Researcher: The starting design is a 65-residue minibinder against a yjgF family translation initiation inhibitor from Nectriaceae.

Target sequence: MSAKAVFSPDAPNPPPFLSQALAIGNPVFCSGQVAIDPKTGAMIGGSVGDRTKRIMLNLSAVLNAAGSSLDRIVKANIYLTNIKDFAEVNEARTCVGVAELPLGTDVEIECAASRGSRRRNNRGL

Starting binder: MYEIEITLTYLDEPDPDGAPDEVRALLRKFAKLIIKFGDDDDLDNWIPTYEWLGGNTYRMTLRRR

Here is the predicted structure of the unmutated complex.
């Protein structure tokens, strides 16, 4: 079974030695995404919630290019560099005696999703 | 049966006094985002189970009701 590299222009360009995702038959395995704006190539500022939303948009673009979607995610791995700051905020825009999480790569998300045949796509109706 | 598996790993030093509650809150927050972005669904329609995998790694498994 051969892997197929996935590319979307609507997600950040990957480094030369990495694909945005690999599709291997039914599953697609997305590389980790950080909150880089694909149009500017820069990490977005704001809150941890804002950065997480950017990450989900980047994952959505990659999954769509693979014939998948966010609602087909079956596994997600979330990596945080500073759980204490993030946990104390509790809500991305709420601060209780602590600063917001540092900018940059404080959160990274990778995921695996199904693709191809879907139970509730047009084939099932 | 459809399941979503979410694993959280943190790289800073753990806070043993607060980590389990804090980790569950973070997992629920990320689960809400994943479910909301995917199908505009509500986490309340999902049954969570939590598992410590050792070290700074925790897993939430969600099963749709």
């Amino acid at each position: 079974m051969s892997a197929k590299a996935v590319f979307s222009p609507d997600a950040p360009n990957p480094p030369p030695f990495l694909s945005q995702a690999l599709a291997i038959g039914n599953p697609v395995f997305c590389s980790g995404q950080v909150a880089i704006d694909p149009k500017t190539g820069a990490m977005i500022g704001g809150s941890v919630g804002d950065r997480t939303k950017r990450i989900m948009l980047n994952l959505s673009a990659v999954l769509n290019a693979a014939g998948s979607s966010l609602d087909r995610i079956v596994k997600a791995n979330i990596y945080l560099t500073n759980i204490k700051d993030f946990a104390e905020v509790n809500e991305a825009r709420t601060c209780v005696g602590v600063a917001e999480l540092p900018l940059g790569t404080d959160v990274e998300i990778e995921c695996a999703a199904s693709r191809g045949s879907r139970r509730r796509n047009n084939r099932g109706l | 049966m459809y399941e979503i598996e979410i694993t959280l790993t943190y790289l800073d030093e753990p806070d043993p006094d607060g980590a389990p509650d804090e980790v569950r809150a973070l997992l629920r927050k990320f689960a809400k985002l994943i479910i909301k972005f995917g199908d505009d669904d509500d986490l309340d329609n999902w049954i969570p189970t939590y598992e410590w995998l050792g070290g700074n790694t925790y897993r939430m498994t969600l099963r749709r009701r």

How does it sit?

Modeller: All structures and binding changes here are computed predictions, not laboratory measurements. The binder's first strand pairs with a target strand: binder Glu5, Thr7, Thr9 and the loop residue Leu11 make backbone hydrogen bonds along target Val74, Ala76, Ile78 and Leu80. Alongside, the binder's first helix lays Leu26, Phe30, Leu33 and Phe37 against a largely hydrophobic surface. This is the incumbent, the design each mutation is made on until something improves on it.

Researcher: What do L11Q and F30Q do together?

Modeller: Computed binding goes down sharply. Binder Leu11 touches target Thr81, while binder Phe30 nestles among target Ile78, Leu80, Phe86, Val107 and Ile109. The variant has no reliable placement. A polar amide probably suits that greasy patch poorly, but this pair cannot separate the two effects.

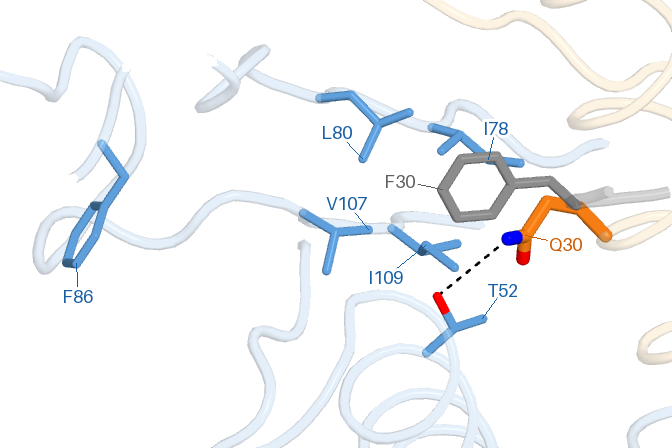
F30Q near target Ile78, Leu80 and Phe86, with the old side chain gray, the new one orange and target residues blue. In every panel, a dashed line is a polar contact in that particular model; some don't hold up in repeat predictions, and the text doesn't count them.

Researcher: And L26M with F30I?

Modeller: Computed binding goes down. In the incumbent's helix, Leu26 rests on target Ile83 and Phe86, a turn from binder Phe30. Both replacements are hydrophobic, so shape may matter too, though the new pose is too uncertain to show how.

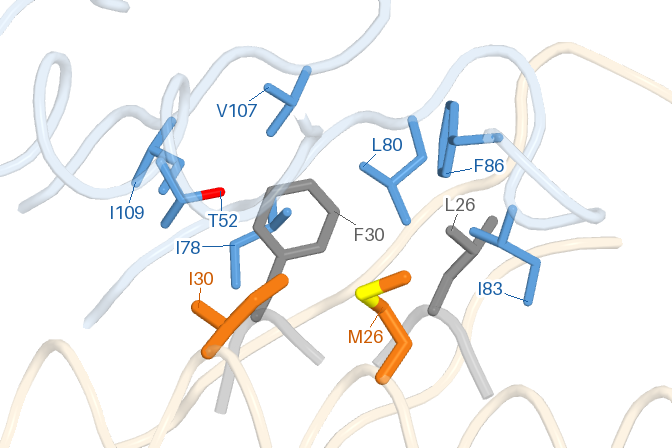
F30I and L26M, with target Ile78, Leu80, Ile83 and Phe86.

Researcher: What about E5A with L33R?

Modeller: Computed binding goes down a long way. Alanine cannot keep binder Glu5's salt bridge to target Lys75, and arginine brings a charge where binder Leu33 meets target Thr52. Either could hurt, and no dependable pose emerges.

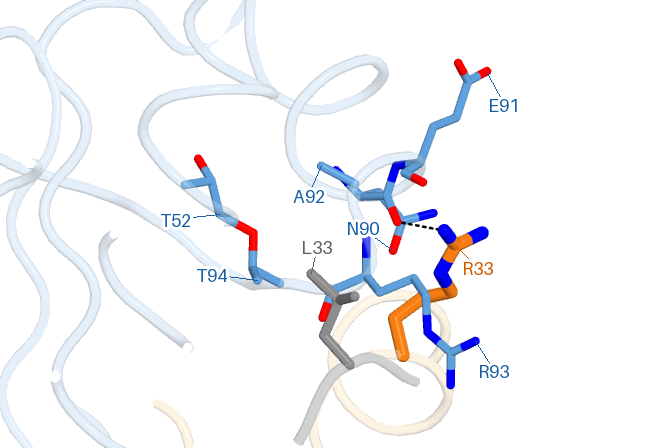
L33R, with target Thr52, Asn90 and Glu91.

Researcher: How about E5I and F37M?

Modeller: That pair sends computed binding down. The salt bridge is again impossible, and the helix loses the ring that lies against target Lys53, Met56 and Leu70. Whether the replacements find contacts of their own is unresolved.

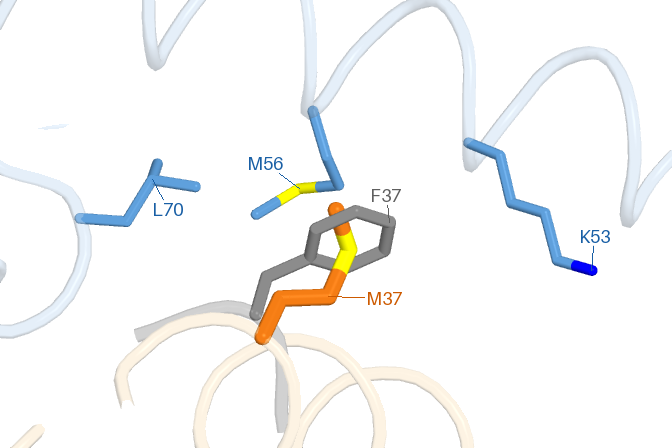
F37M laid onto the earlier design's pose, with target Lys53, Met56 and Leu70.

Researcher: What does I6A do alone?

Modeller: Computed binding goes down steeply. Binder Ile6, on the pairing strand, leans on target Ile78. With alanine the binder cannot be placed with confidence, suggesting that the strand needs hydrophobic bulk as well as backbone hydrogen bonds.

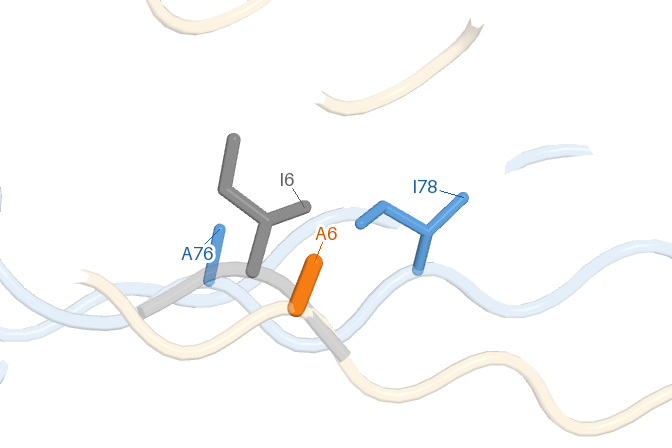
I6A, with target Ala76 and Ile78.

Researcher: And F37Y?

Modeller: Computed binding is about level, so the incumbent stays. Binder Tyr37 keeps phenylalanine's contact with target Leu70 but loses those with Lys53 and Met56. Retaining a similar ring may be enough.

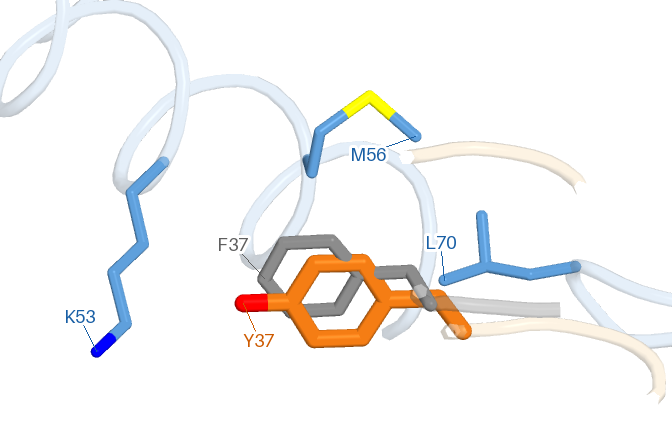
F37Y, with target Lys53, Met56 and Leu70.

Researcher: What happens with F30A?

Modeller: Computed binding goes down heavily. A methyl group cannot span the target patch around Ile78, Leu80 and Phe86 as the ring does, and the pose becomes uncertain. This single mutation points to binder Phe30 as an anchor.

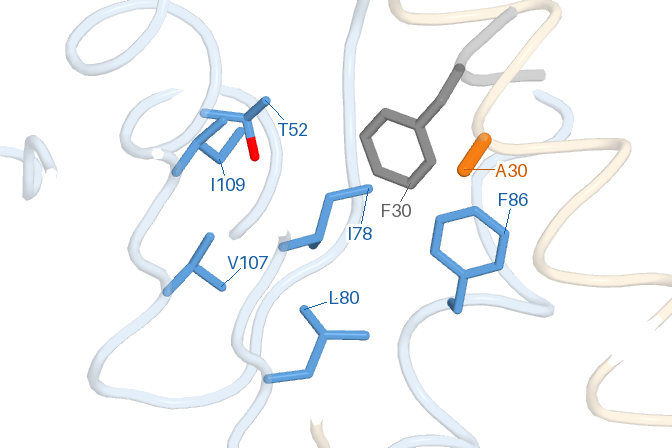
F30A, with target Ile78, Leu80, Phe86 and Val107.

Researcher: And E5R?

Modeller: Computed binding goes down, with no trustworthy pose. The binder strand's negative partner for target Lys75 becomes positive, which plausibly turns attraction into repulsion.

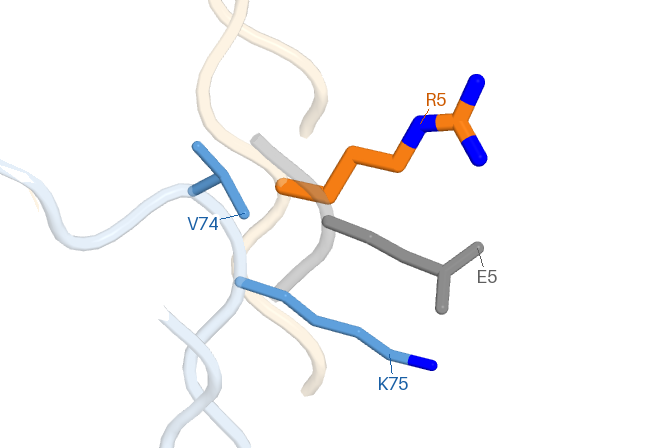
E5R, with target Val74 and Lys75.

Researcher: What about F30K?

Modeller: It takes computed binding far down. Lysine is long, but offers a flexible chain and a charge where the ring meets hydrophobic target residues. Burying that charge is probably costly, although the variant's contacts cannot be read reliably.

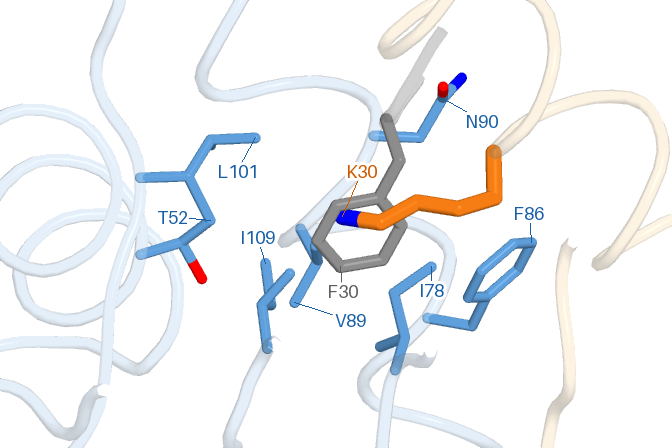
F30K, with target Ile78, Phe86 and Ile109.

Researcher: How do L8F and D39P fare?

Modeller: Computed binding goes down, and the placement is unclear. Binder Leu8 fits against target Ile78 and Leu80, where a ring might crowd. Binder Asp39 sits near the like-charged target Asp71; proline removes that charge but may distort the helix. Neither mutation can be singled out.

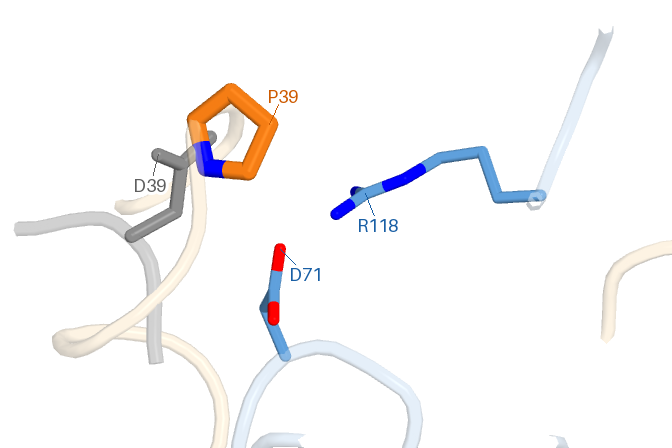
D39P, with target Asp71 and Arg118.

Researcher: And F30Y?

Modeller: Computed binding is essentially unchanged, and the starting design remains the incumbent. Tyrosine still meets target Ile78, Leu80 and Ile109, though not Phe86 or Val107, and binder Asp12 no longer rests against target Ile83. An aromatic ring seems to be what position 30 needs.

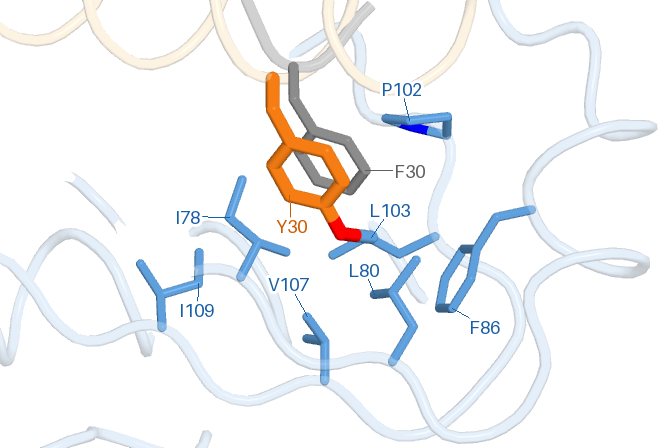
F30Y, with target Ile78, Leu80, Phe86 and Ile109.

Researcher: What does G38A do?

Modeller: Computed binding goes up, making this the incumbent. Binder Gly38 only grazes target Leu70 and Asp71, whereas alanine settles against Leu70. The pose shifts: binder Ile34 gains target Met56, binder Asp12 loses its hold on target Ile83, and binder Leu26 leaves target Phe86. The added methyl may both fill a gap and steady the helix.

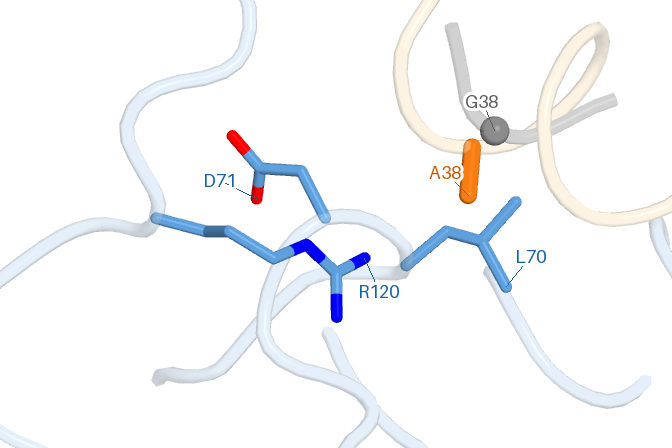
G38A, with target Leu70, Asp71 and Arg120.

Researcher: With Ala38 carried forward, what about Y2E and I4V?

Modeller: Computed binding holds roughly steady, so neither is kept. On the binder strand, Glu2 retains tyrosine's contact with target Arg120 and adds a salt bridge, while Val4 loses isoleucine's contact with that arginine and only brushes target Ile73 and Val74. The pose shifts, and gains and losses may cancel.

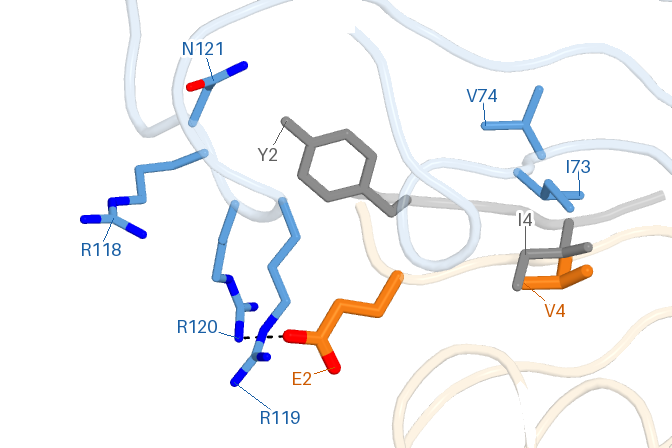
Y2E and I4V, with target Ile73, Val74 and Arg120.

Researcher: And D39F?

Modeller: Computed binding goes up, and this design becomes the incumbent. Binder Asp39, which in the G38A design forms a salt bridge with target Arg120, gives way to a ring lying against target Asp71. Added surface contact without a negative charge near that aspartate may outweigh the lost bridge.

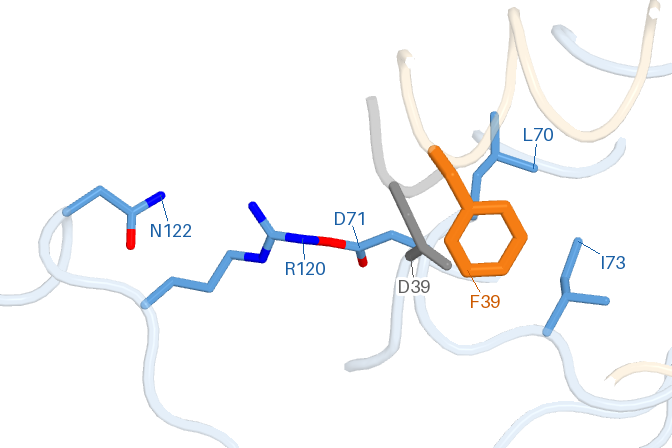
D39F, with target Leu70, Asp71 and Arg120.

Researcher: On top of G38A and D39F, what does T9L do?

Modeller: Computed binding goes down markedly. Leucine keeps threonine's backbone bonds to target Ile78 and Leu80 and its contact with target Tyr79. Binder Thr7 loses a hydrogen bond to target Asn77, but the contacts hardly explain so large a drop. Threonine's greater preference for strands may contribute.

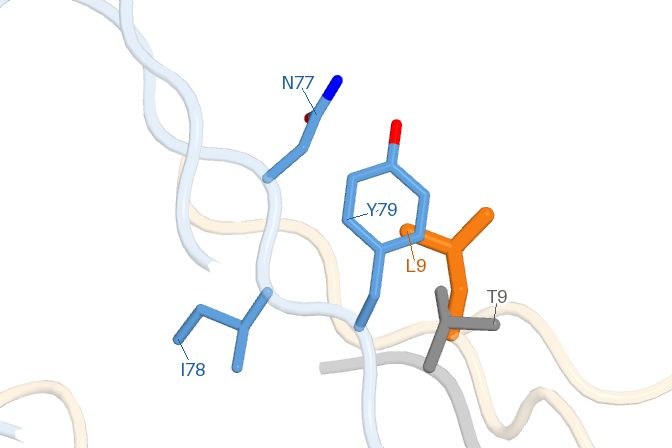
T9L, with target Asn77, Ile78 and Tyr79.

Researcher: What about D12Q with F37W?

Modeller: Together they bring computed binding far down. In the binder's loop, Asp12 touches target Thr81 and hydrogen-bonds to the backbone of target Asn82; glutamine scarcely reaches Asn82. Binder Phe37 contacts target Lys53, Met56, Leu57 and Leu70, of which tryptophan keeps only Lys53. The larger ring may not fit, but both sites lose contacts.

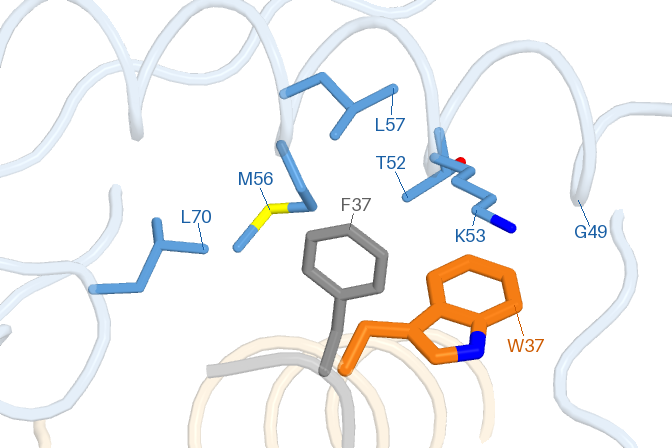
F37W, with target Lys53, Met56, Leu57 and Leu70.

Researcher: And I4A?

Modeller: Computed binding goes down greatly. Binder Ile4 only skims target Ile73 and Val74, and alanine still skims Val74. Elsewhere, binder Tyr10 loses target Leu80 while binder Leu26 regains target Phe86. These changes explain little. Since valine is tolerated alongside Y2E, a branched side chain may support the binder's own strand or core.

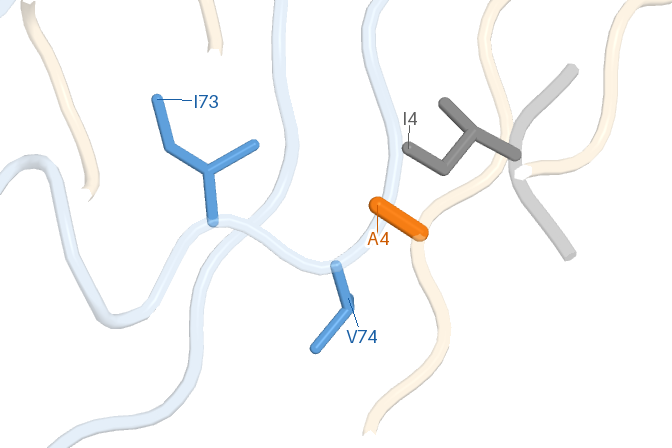
I4A, with target Ile73 and Val74.

Researcher: How do E22L and K29N fare?

Modeller: With this pair computed binding goes up, giving a new incumbent. In the binder's helix, Glu22 hardly reaches target Arg93, whereas leucine lies against target Ile83, Ala87 and Asn90. Binder position 29 trades target Ala99 for Val96. Binder Leu26 also picks up target Ile83 and Phe86, though binder Tyr10 and Leu11 lose target Leu80 and Tyr79 respectively. Broader hydrophobic contact is a plausible cause, but the credit belongs to the pair.

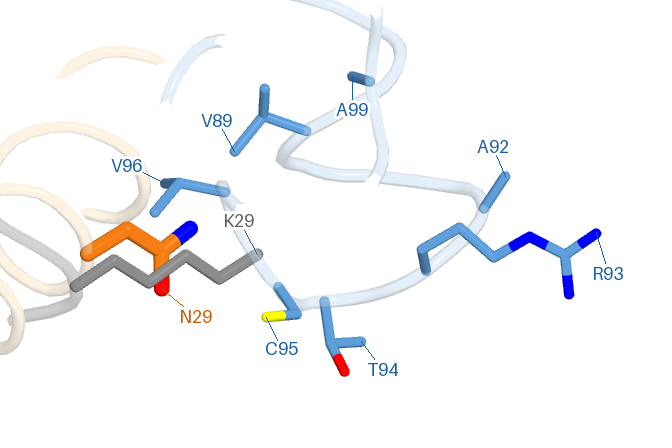
K29N, with target Arg93, Val96 and Ala99.

Researcher: With both kept, what does L11Q do alone?

Modeller: Computed binding barely moves, and the incumbent stands. Glutamine keeps leucine's backbone bond to target Leu80 and its contact with target Thr81. Other contacts rearrange, with binder Leu22 gaining target Phe86 and binder Glu5 losing its salt bridge. This suggests that F30Q drives the drop when paired with L11Q, although the background differs.

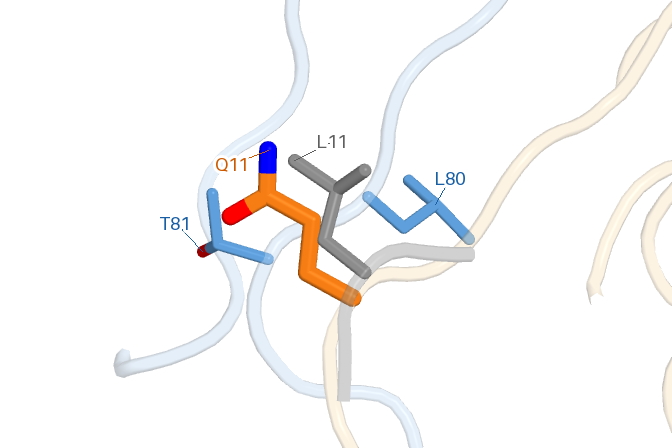
L11Q, with target Leu80 and Thr81.

Researcher: Which design is best overall?

Modeller: The one carrying E22L, K29N, G38A and D39F. Its computed binding is far above the starting design's, and its interface is predicted with confidence.

Its sequence: MYEIEITLTYLDEPDPDGAPDLVRALLRNFAKLIIKFAFDDDLDNWIPTYEWLGGNTYRMTLRRR

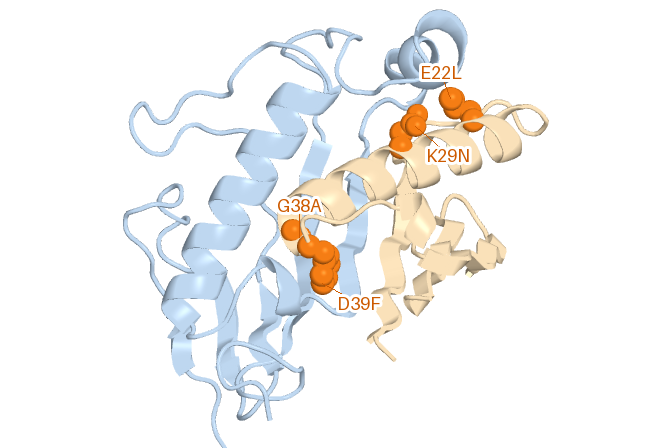
The whole final complex, with the target pale blue, the binder pale orange and side chains that differ from the start as orange spheres.

Researcher: What does this target want from a binder?

Modeller: The predictions favor a strand paired with target Val74 through Leu80, backed by a helix covering the neighboring hydrophobic surface. On the binder's strand, they favor a branched residue at 4, glutamate at 5 near target Lys75, aliphatic bulk at 6 and 8 against target Ile78, and threonine at 9. Binder position 11 bonds through its backbone and accepts leucine or glutamine.

On the binder's helix, they favor phenylalanine or tyrosine at 30 and 37, alanine at 38 against target Leu70, and phenylalanine over aspartate at 39 beside target Asp71. Binder leucines at 22, 26 and 33 and asparagine at 29 also belong to the favored interface, though the evidence for them comes from paired mutations.

They disfavor alanine at binder positions 4, 6 or 30, positive charge at 5 or 30, and leucine at 9. Glutamine or isoleucine at 30 and methionine or tryptophan at 37 are also suspect, with less certainty because each comes with another mutation.